Mutations in a nanobody designed against a Frankia RelE family toxin

Target, a type II toxin-antitoxin system RelE family toxin from an unclassified Frankia: MKYTFRWRERAVRQLRAIPQPTALALLRALSLLGDDPRRPGSQVKKLAGHEDRYRLRVGDHRLLYEMDDGVLVVLAVGVGHRREVYCGM

Starting nanobody (VHH): QVQLVESGGALVQPGGSLRLSCAASGFSSGFILERWYRQAPGKEREWVAGMTDIIDYTSYEDSVKGRFTISRDDARNTVYLQMNSLKPEDTAVYYCNVLNYRDYWGQGTQVTVSS

Predicted structure:
């Protein structure tokens, strides 16, 4: 399917706050989702309790995104070692 | 329809400058990667420069560092390549590439550096 990317302001700030090589790896992984951003895989997991929300994992870092009417909305970027990275989201 | 149109290619003398443009249409903003490639006669297409504005990142192939600058005008949805101190070895067709969920390519613009 065709879709575009939108970034929540917080997600942009979080991406800019991590090391540049890691940020580039997350961006590349995001681009590699291809035609089906919902497809499960080793890096992609659908999150329970949410409509159309997913986590993309690269190393110790994770990117939270949601599909919204042909738009992939990046909600947050963080370190995946603590559960509170996702709590309150 | 996604479309990339390059322009600005010309014949210039060694040491000269050119600015290439790549106008994008048919999709909204939010590109992940914007890149320039070039292909000289009889050679494989090679990467020249890349950027993403989301993290203020640019990168360049070693032979063009300090001479070429990639940039973007969000209002015009256009990517630029400023080429200074041009050399005969920069002679090539230059291609714009945009990566979002797929690769998109322009048709190319010819740059010729010759005395």
């Amino acid at each position: 399917m065709k879709y575009t990317f939108r970034w929540r302001e917080r997600a942009v700030r979080q991406l800019r706050a991590i090391p540049q090589p890691t940020a580039l790896a997350l961006l590349r992984a995001l681009s590699l989702l291809g035609d089906d951003p919902r497809r499960p895989g080793s890096q992609v997991k659908k999150l329970a309790g949410h409509e159309d929300r997913y986590r993309l994992r690269v190393g110790d870092h994770r990117l939270l995104y949601e599909m919204d009417d042909g738009v992939l909305v990046v909600l947050a970027v963080g370190v995946g070692h603590r559960r509170e990275v996702y709590c309150g989201m | 329809q996604v479309q990339l149109v390059e322009s600005g290619g010309a014949l210039v003398q060694p040491g000269g400058s050119l600015r290439l443009s790549c106008a994008a249409s048919g999709f909204s903003s939010g590109f992940i990667l914007e890149r320039w490639y070039r292909q000289a006669p009889g050679k494989e297409r090679e990467w020249v420069a890349g950027m993403t504005d989301i993290i203020d990142y640019t990168s360049y192939e070693d032979s063009v560092k300090g001479r070429f600058t990639i940039s973007r005008d969000d209002a015009r949805n256009t990517v630029y390549l400023q080429m200074n101190s041009l050399k005969p070895e920069d002679t090539a067709v230059y291609y714009c590439n945009v990566l979002n969920y797929r690769d998109y390519w322009g048709q190319g613009t010819q740059v010729t550096v010759s005395s």

The site on the toxin combined a strand (Thr4, Phe5, Trp7), a helical surface running from Val12 to Ser31, and loop residues at the N-terminus and at Gly34 and Asp35. In the starting design, the nanobody's CDR1 lay against the toxin's Phe5 and Leu27, CDR2 covered Trp7, Leu15 and Leu24, and CDR3 reached Lys2, Tyr3 and Asp35. Residues are numbered sequentially along each chain, without an antibody numbering scheme.

All structures and binding effects described here were computed, and none was measured. Each mutant was compared with the parent sequence, meaning the best design up to that point.

Ile32Phe, in CDR1, reduced predicted binding. The isoleucine had sat among the toxin's Phe5, Leu27, Leu30 and Ser31, a mostly hydrophobic patch. The mutant could not be placed on the toxin with confidence, so its contacts were unknown, but a rigid aromatic ring may have been too bulky for the space.

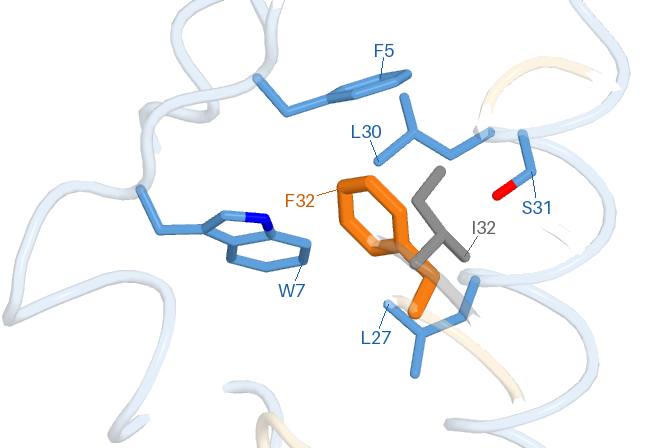
Ile32Phe beside toxin Phe5, Trp7, Leu27, Leu30 and Ser31, with the old side chain gray, the new one orange and the toxin's residues blue. Throughout, dashed lines are the polar contacts of just the one model drawn; the discussion ignores those that don't recur across predictions.

With Ile32Leu, predicted binding improved. Leucine touched the same four toxin residues, and the nanobody's Tyr101 gained a contact with toxin Asp35. Leucine is as large and hydrophobic as isoleucine but branches one carbon farther from the backbone, which probably fitted the patch better. This mutant became the parent sequence.

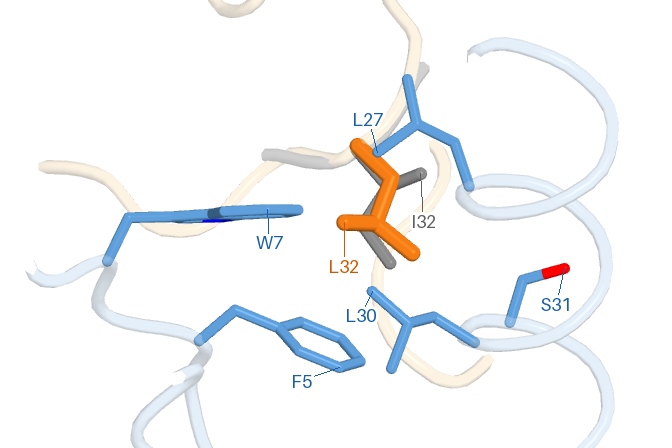
Ile32Leu with toxin Phe5, Trp7, Leu27, Leu30 and Ser31.

Tyr101Thr, in CDR3, lowered predicted binding. The tyrosine had spanned the toxin's Lys2, Tyr3, Gly34 and Asp35, whereas the shorter threonine reached only Tyr3 and Phe5. A new backbone hydrogen bond from the nanobody's Asn100 to toxin Ser31 apparently did not make up for the altered packing.

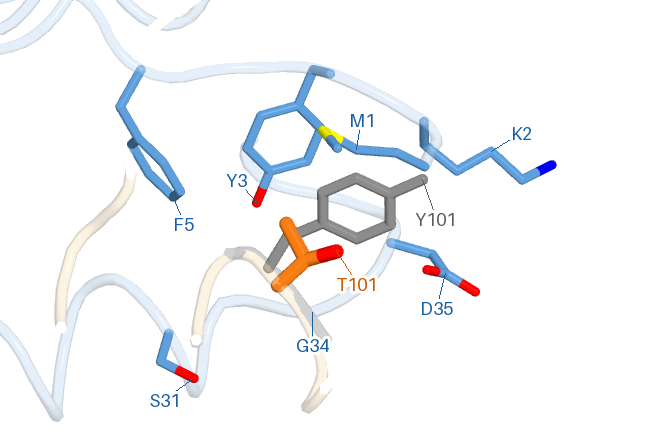
Tyr101Thr with toxin Met1, Lys2, Tyr3, Phe5, Ser31, Gly34 and Asp35.

Predicted binding fell sharply with Asn100Tyr. This CDR3 asparagine had rested against Phe5 on the toxin's strand. An aromatic ring could in principle pair with that phenylalanine, but no reliable pose emerged, suggesting that there was too little room for one.

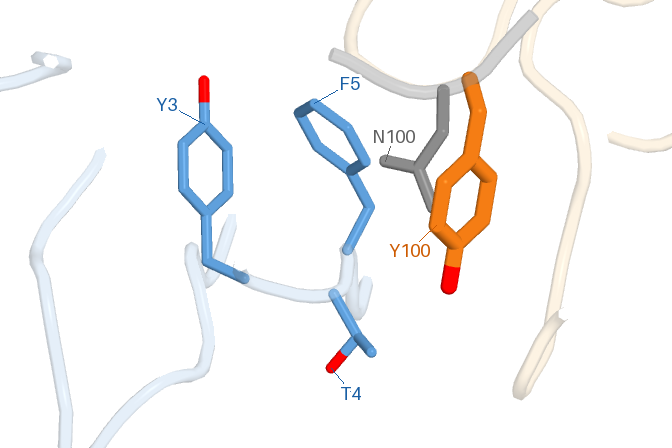
Asn100Tyr with toxin Tyr3, Thr4 and Phe5.

Tyr101Gly left predicted binding essentially unchanged. The tyrosine's packing disappeared, as did a salt bridge between the nanobody's Arg102 and toxin Asp35, but the glycine formed a main-chain hydrogen bond with the backbone of toxin Ser31. Glycine's flexibility may have let the loop compensate in a way that threonine could not. The parent sequence kept Tyr101.

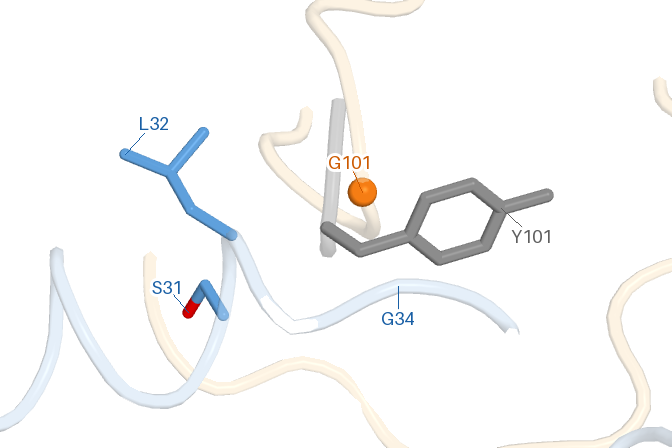
Tyr101Gly with the toxin's Ser31, Leu32 and Gly34, the old binder laid onto the new pose.

Ile55Leu, in CDR2, reduced predicted binding. Leucine kept the isoleucine's contacts with toxin Leu15, Arg16, Ala23 and Leu24 and added Leu27, while the nanobody's Ser29 met toxin Thr4. However, the nanobody's Asp53 lost its backbone hydrogen bond to toxin Arg16, and its Tyr101 left toxin Asp35. The different branching may have nudged the surrounding loops out of place.

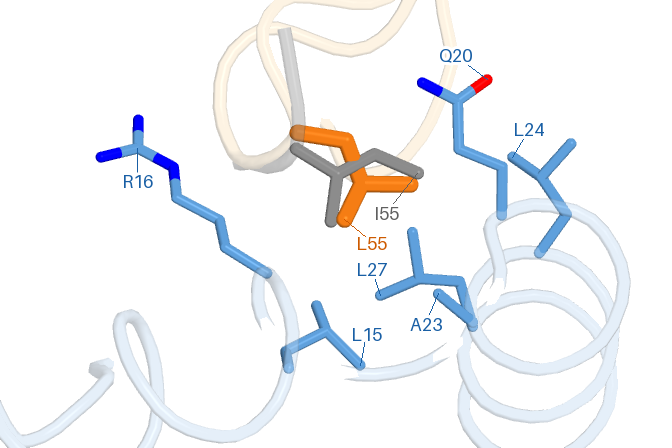
Ile55Leu with toxin Leu15, Arg16, Gln20, Ala23, Leu24 and Leu27.

For Tyr57Gln, predicted binding was greatly reduced. This CDR2 tyrosine had lain against the toxin's Gln20 and Leu24, and the mutant gave no trustworthy model of the complex. A flexible, polar glutamine was probably a poor substitute for a broad ring on that helical surface.

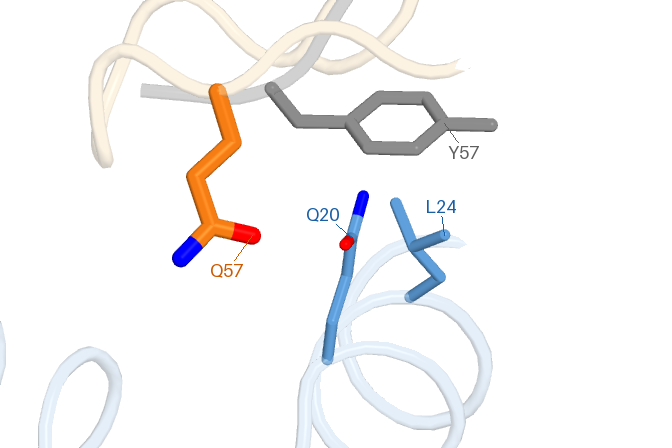
Tyr57Gln with toxin Gln20 and Leu24.

Asp56Arg, also in CDR2, greatly improved predicted binding. The aspartate had only grazed toxin Gln20, and the arginine made no consistent contact with the toxin, so direct contacts did not explain the gain. The nanobody did shift its pose. Its Gly30 formed a backbone-to-backbone hydrogen bond with toxin Phe5, its Leu33 met toxin Leu24, and its Ile54 reached toxin Val12. In exchange, its Asp53 and Ile54 gave up their backbone hydrogen bonds to toxin Arg16, and its Ile55 left toxin Ala23.

The charge reversal may have acted indirectly, by changing how CDR2 sat. The mutant, carrying both Leu32 and Arg56, became the parent sequence.

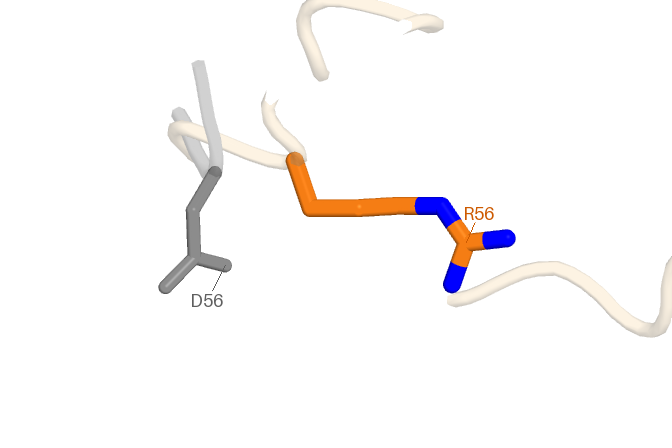
Asp56Arg, with no toxin residue close enough to be drawn.

Ile54Leu caused a large reduction in predicted binding. The CDR2 isoleucine had packed against toxin Trp7 and Val12. Leucine kept Trp7, traded Val12 for Leu27 and restored the backbone hydrogen bond to toxin Arg16. The pose moved, and although the nanobody's Ile55 gained toxin Leu24, the Gly30 bond to the strand was lost, along with packing by the nanobody's Leu33 and Thr52. Isoleucine's shape seemed important for holding the parent's arrangement.

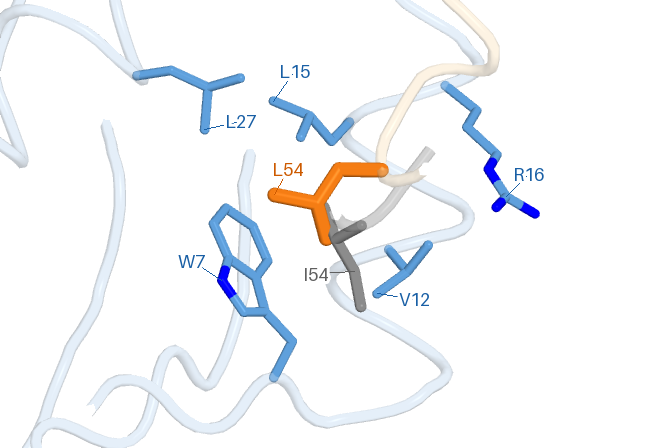
Ile54Leu with toxin Trp7, Val12, Leu15, Arg16 and Leu27.

On this parent sequence, Tyr101Thr greatly reduced predicted binding. The tyrosine now touched the toxin's Met1, Lys2, Tyr3, Gly34 and Asp35 and hydrogen-bonded to the backbone of Lys2. Threonine managed only Tyr3, Phe5 and Gly34, and was presumably too short to bridge the two toxin loops. The backbone bond from the nanobody's Ile54 to toxin Arg16 also returned.

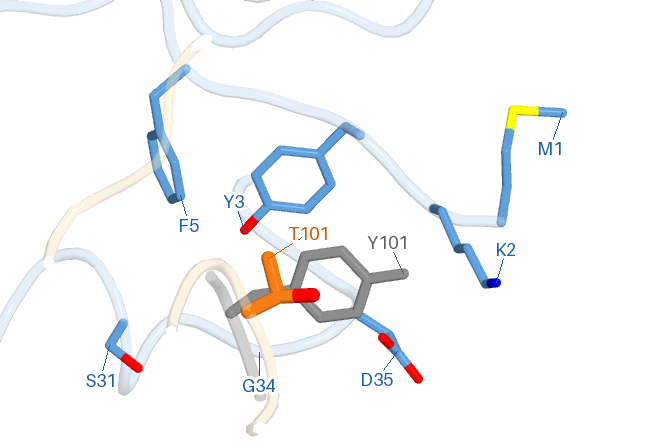
Tyr101Thr in the Arg56 background, with toxin Met1, Lys2, Tyr3, Phe5, Ser31, Gly34 and Asp35.

Predicted binding dropped steeply with Gly30Ser, in CDR1. Glycine had bonded to the backbone of toxin Phe5, whereas serine hardly reached that residue. In the shifted pose, the nanobody's Leu32 lost toxin Leu27, its Leu33 lost toxin Leu24, and its Asn100 lost a hydrogen bond to the backbone of toxin Tyr3. Toxin Arg16 regained its bond to the nanobody's Ile54 and lay near the like-charged Arg56. The close approach to the strand probably required glycine's small size or backbone freedom.

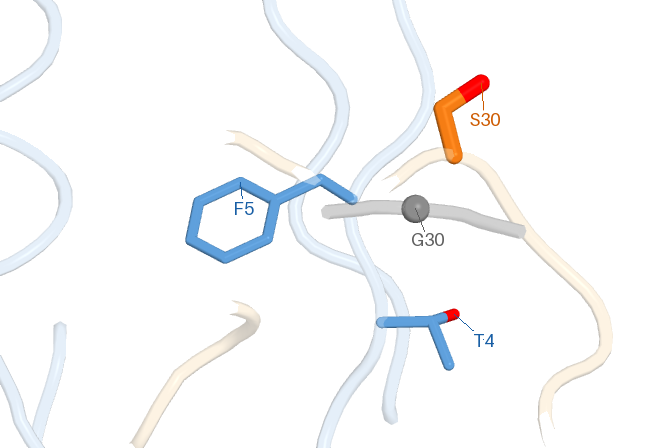
Gly30Ser with toxin Thr4 and Phe5.

Ile55Leu, made in the Arg56 background, strongly reduced predicted binding. Isoleucine had touched toxin Leu15 and Arg16, while leucine left Arg16 and spread over Leu15, Ala23, Leu24 and Leu27. The nanobody's Leu33 lost toxin Leu24, its Ile54 again bonded to toxin Arg16, and its Arg56 came near that same positive charge. As before, leucine's wider reach seemed to come at the expense of other positions.

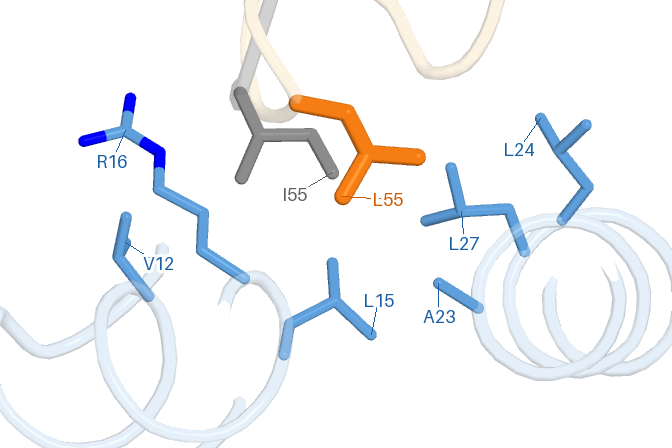
Ile55Leu in the Arg56 background, with toxin Val12, Leu15, Arg16, Ala23, Leu24 and Leu27.

With Ile55Glu, predicted binding was much reduced. Glutamate might have paired with toxin Arg16, but no dependable pose was found. Replacing isoleucine's hydrophobic packing with a charge beside toxin Leu15 probably cost more than a salt bridge could return.

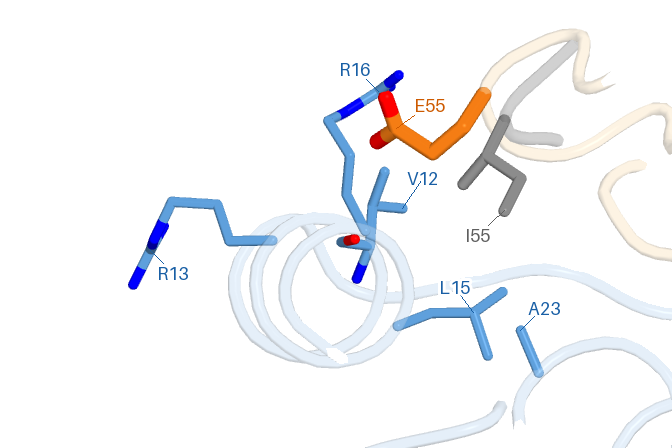
Ile55Glu laid onto the parent's pose, with toxin Val12, Arg13, Leu15, Arg16 and Ala23.

Tyr101Phe lowered predicted binding by a wide margin. Without the hydroxyl, the hydrogen bond to toxin Lys2 was gone, and the ring left Gly34 and Asp35 to lie on toxin Met1, Tyr3, Thr4 and Phe5. The pose changed too. The nanobody's Gly30 lost its bond to the strand, its Leu32 and Leu33 lost toxin Leu27 and Leu24, and its Ile54 moved onto toxin Leu15, Arg16 and Leu27. The hydroxyl thus appeared to help fix the whole arrangement.

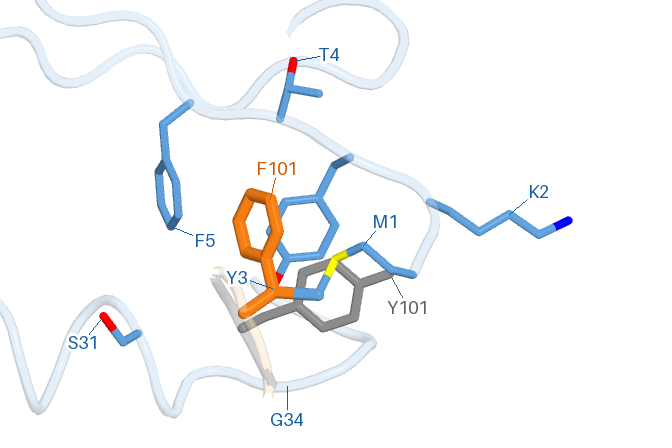
Tyr101Phe with toxin Met1, Lys2, Tyr3, Thr4, Phe5, Ser31 and Gly34.

Tyr101Gly on the Arg56 parent greatly reduced predicted binding. Glycine again bonded to the backbone of toxin Ser31, but the pose shifted, with the same CDR1 losses and Ile54 gains as in the phenylalanine mutant. A mutation that had been neutral earlier was now costly, probably because this parent's pose depended more on the tyrosine.

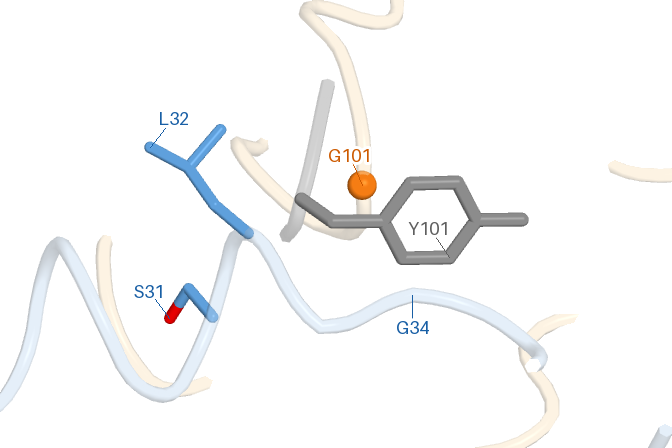
Tyr101Gly in the Arg56 background, with the toxin's Ser31, Leu32 and Gly34 and the old binder laid onto the new pose.

Predicted binding was reduced by Tyr104Phe. This CDR3 tyrosine had only brushed toxin Met1, and phenylalanine made no lasting contact with the toxin. The nanobody's Asn100 lost its hydrogen bond to the backbone of toxin Tyr3, so the hydroxyl may have helped indirectly by supporting the loop.

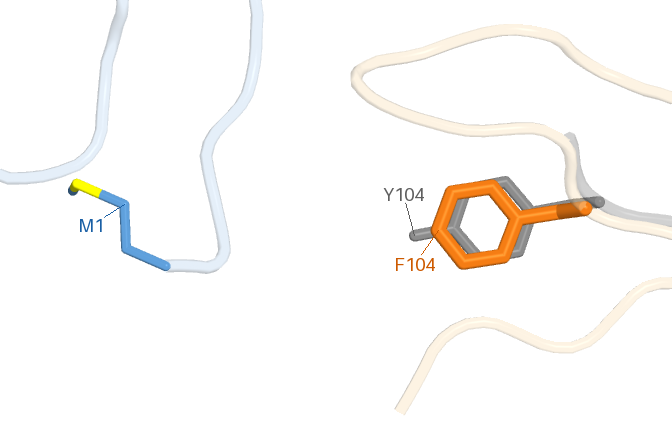
Tyr104Phe with toxin Met1.

Asn100Gln brought a large reduction in predicted binding. Asparagine had packed against toxin Phe5 while hydrogen-bonding to the backbone of Tyr3. Glutamine touched toxin Thr4 and Phe5 but lacked that bond, its extra carbon probably carrying the amide past its partner.

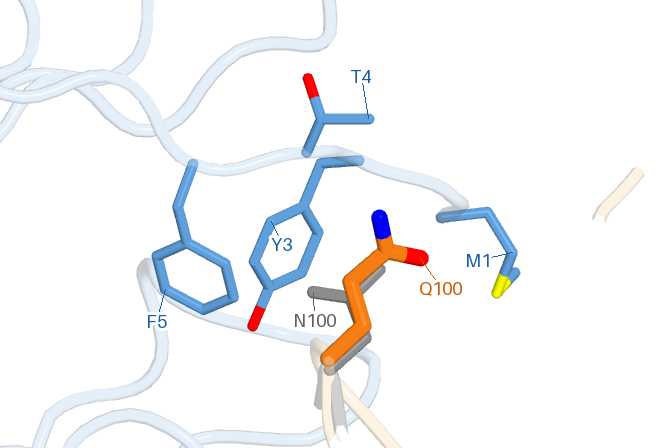
Asn100Gln with toxin Met1, Tyr3, Thr4 and Phe5.

The best design overall carried Ile32Leu and Asp56Arg. Its predicted binding was greatly improved over the start, and its interface was modelled with confidence.

Final nanobody: QVQLVESGGALVQPGGSLRLSCAASGFSSGFLLERWYRQAPGKEREWVAGMTDIIRYTSYEDSVKGRFTISRDDARNTVYLQMNSLKPEDTAVYYCNVLNYRDYWGQGTQVTVSS

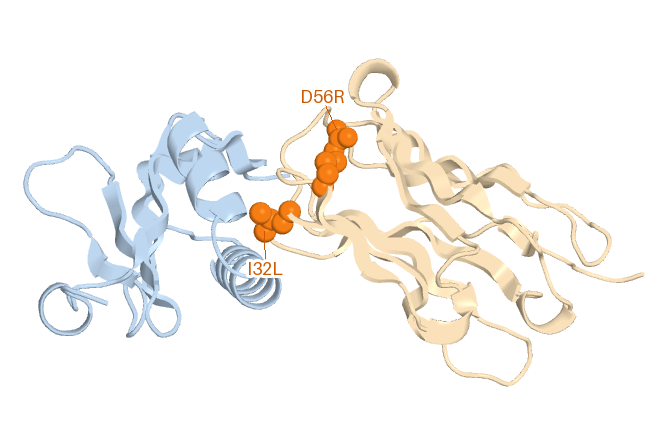
The whole final complex, with the toxin pale blue, the nanobody pale orange and the side chains that differ from the start as orange spheres.

Against this toxin, the predictions favored closely fitted aliphatic side chains on the hydrophobic surface: Leu32 of the nanobody against toxin Phe5, Leu27 and Leu30, Ile54 against toxin Trp7 and Val12, and Ile55 against toxin Leu15 and Arg16. The better isomer depended on the position. Along the toxin's N-terminal stretch, they favored three nanobody hydrogen bonds to the backbone, from Gly30 to Phe5, from the short amide of Asn100 to Tyr3, and from Tyr101, which needed both ring and hydroxyl in the final pose, to Lys2. They also preferred tyrosine at nanobody positions 57 and 104, and arginine over aspartate at 56, although that arginine had no steady partner on the toxin.

The predictions argued against aromatic rings at nanobody positions 32 and 100, a longer amide at 100, serine at 30, leucine at 54 or 55, glutamate at 55 and glutamine at 57. Extra contacts were no guide on their own: every mutant of the final design that restored the bond between the nanobody's Ile54 position and toxin Arg16 lost other contacts and had greatly reduced predicted binding.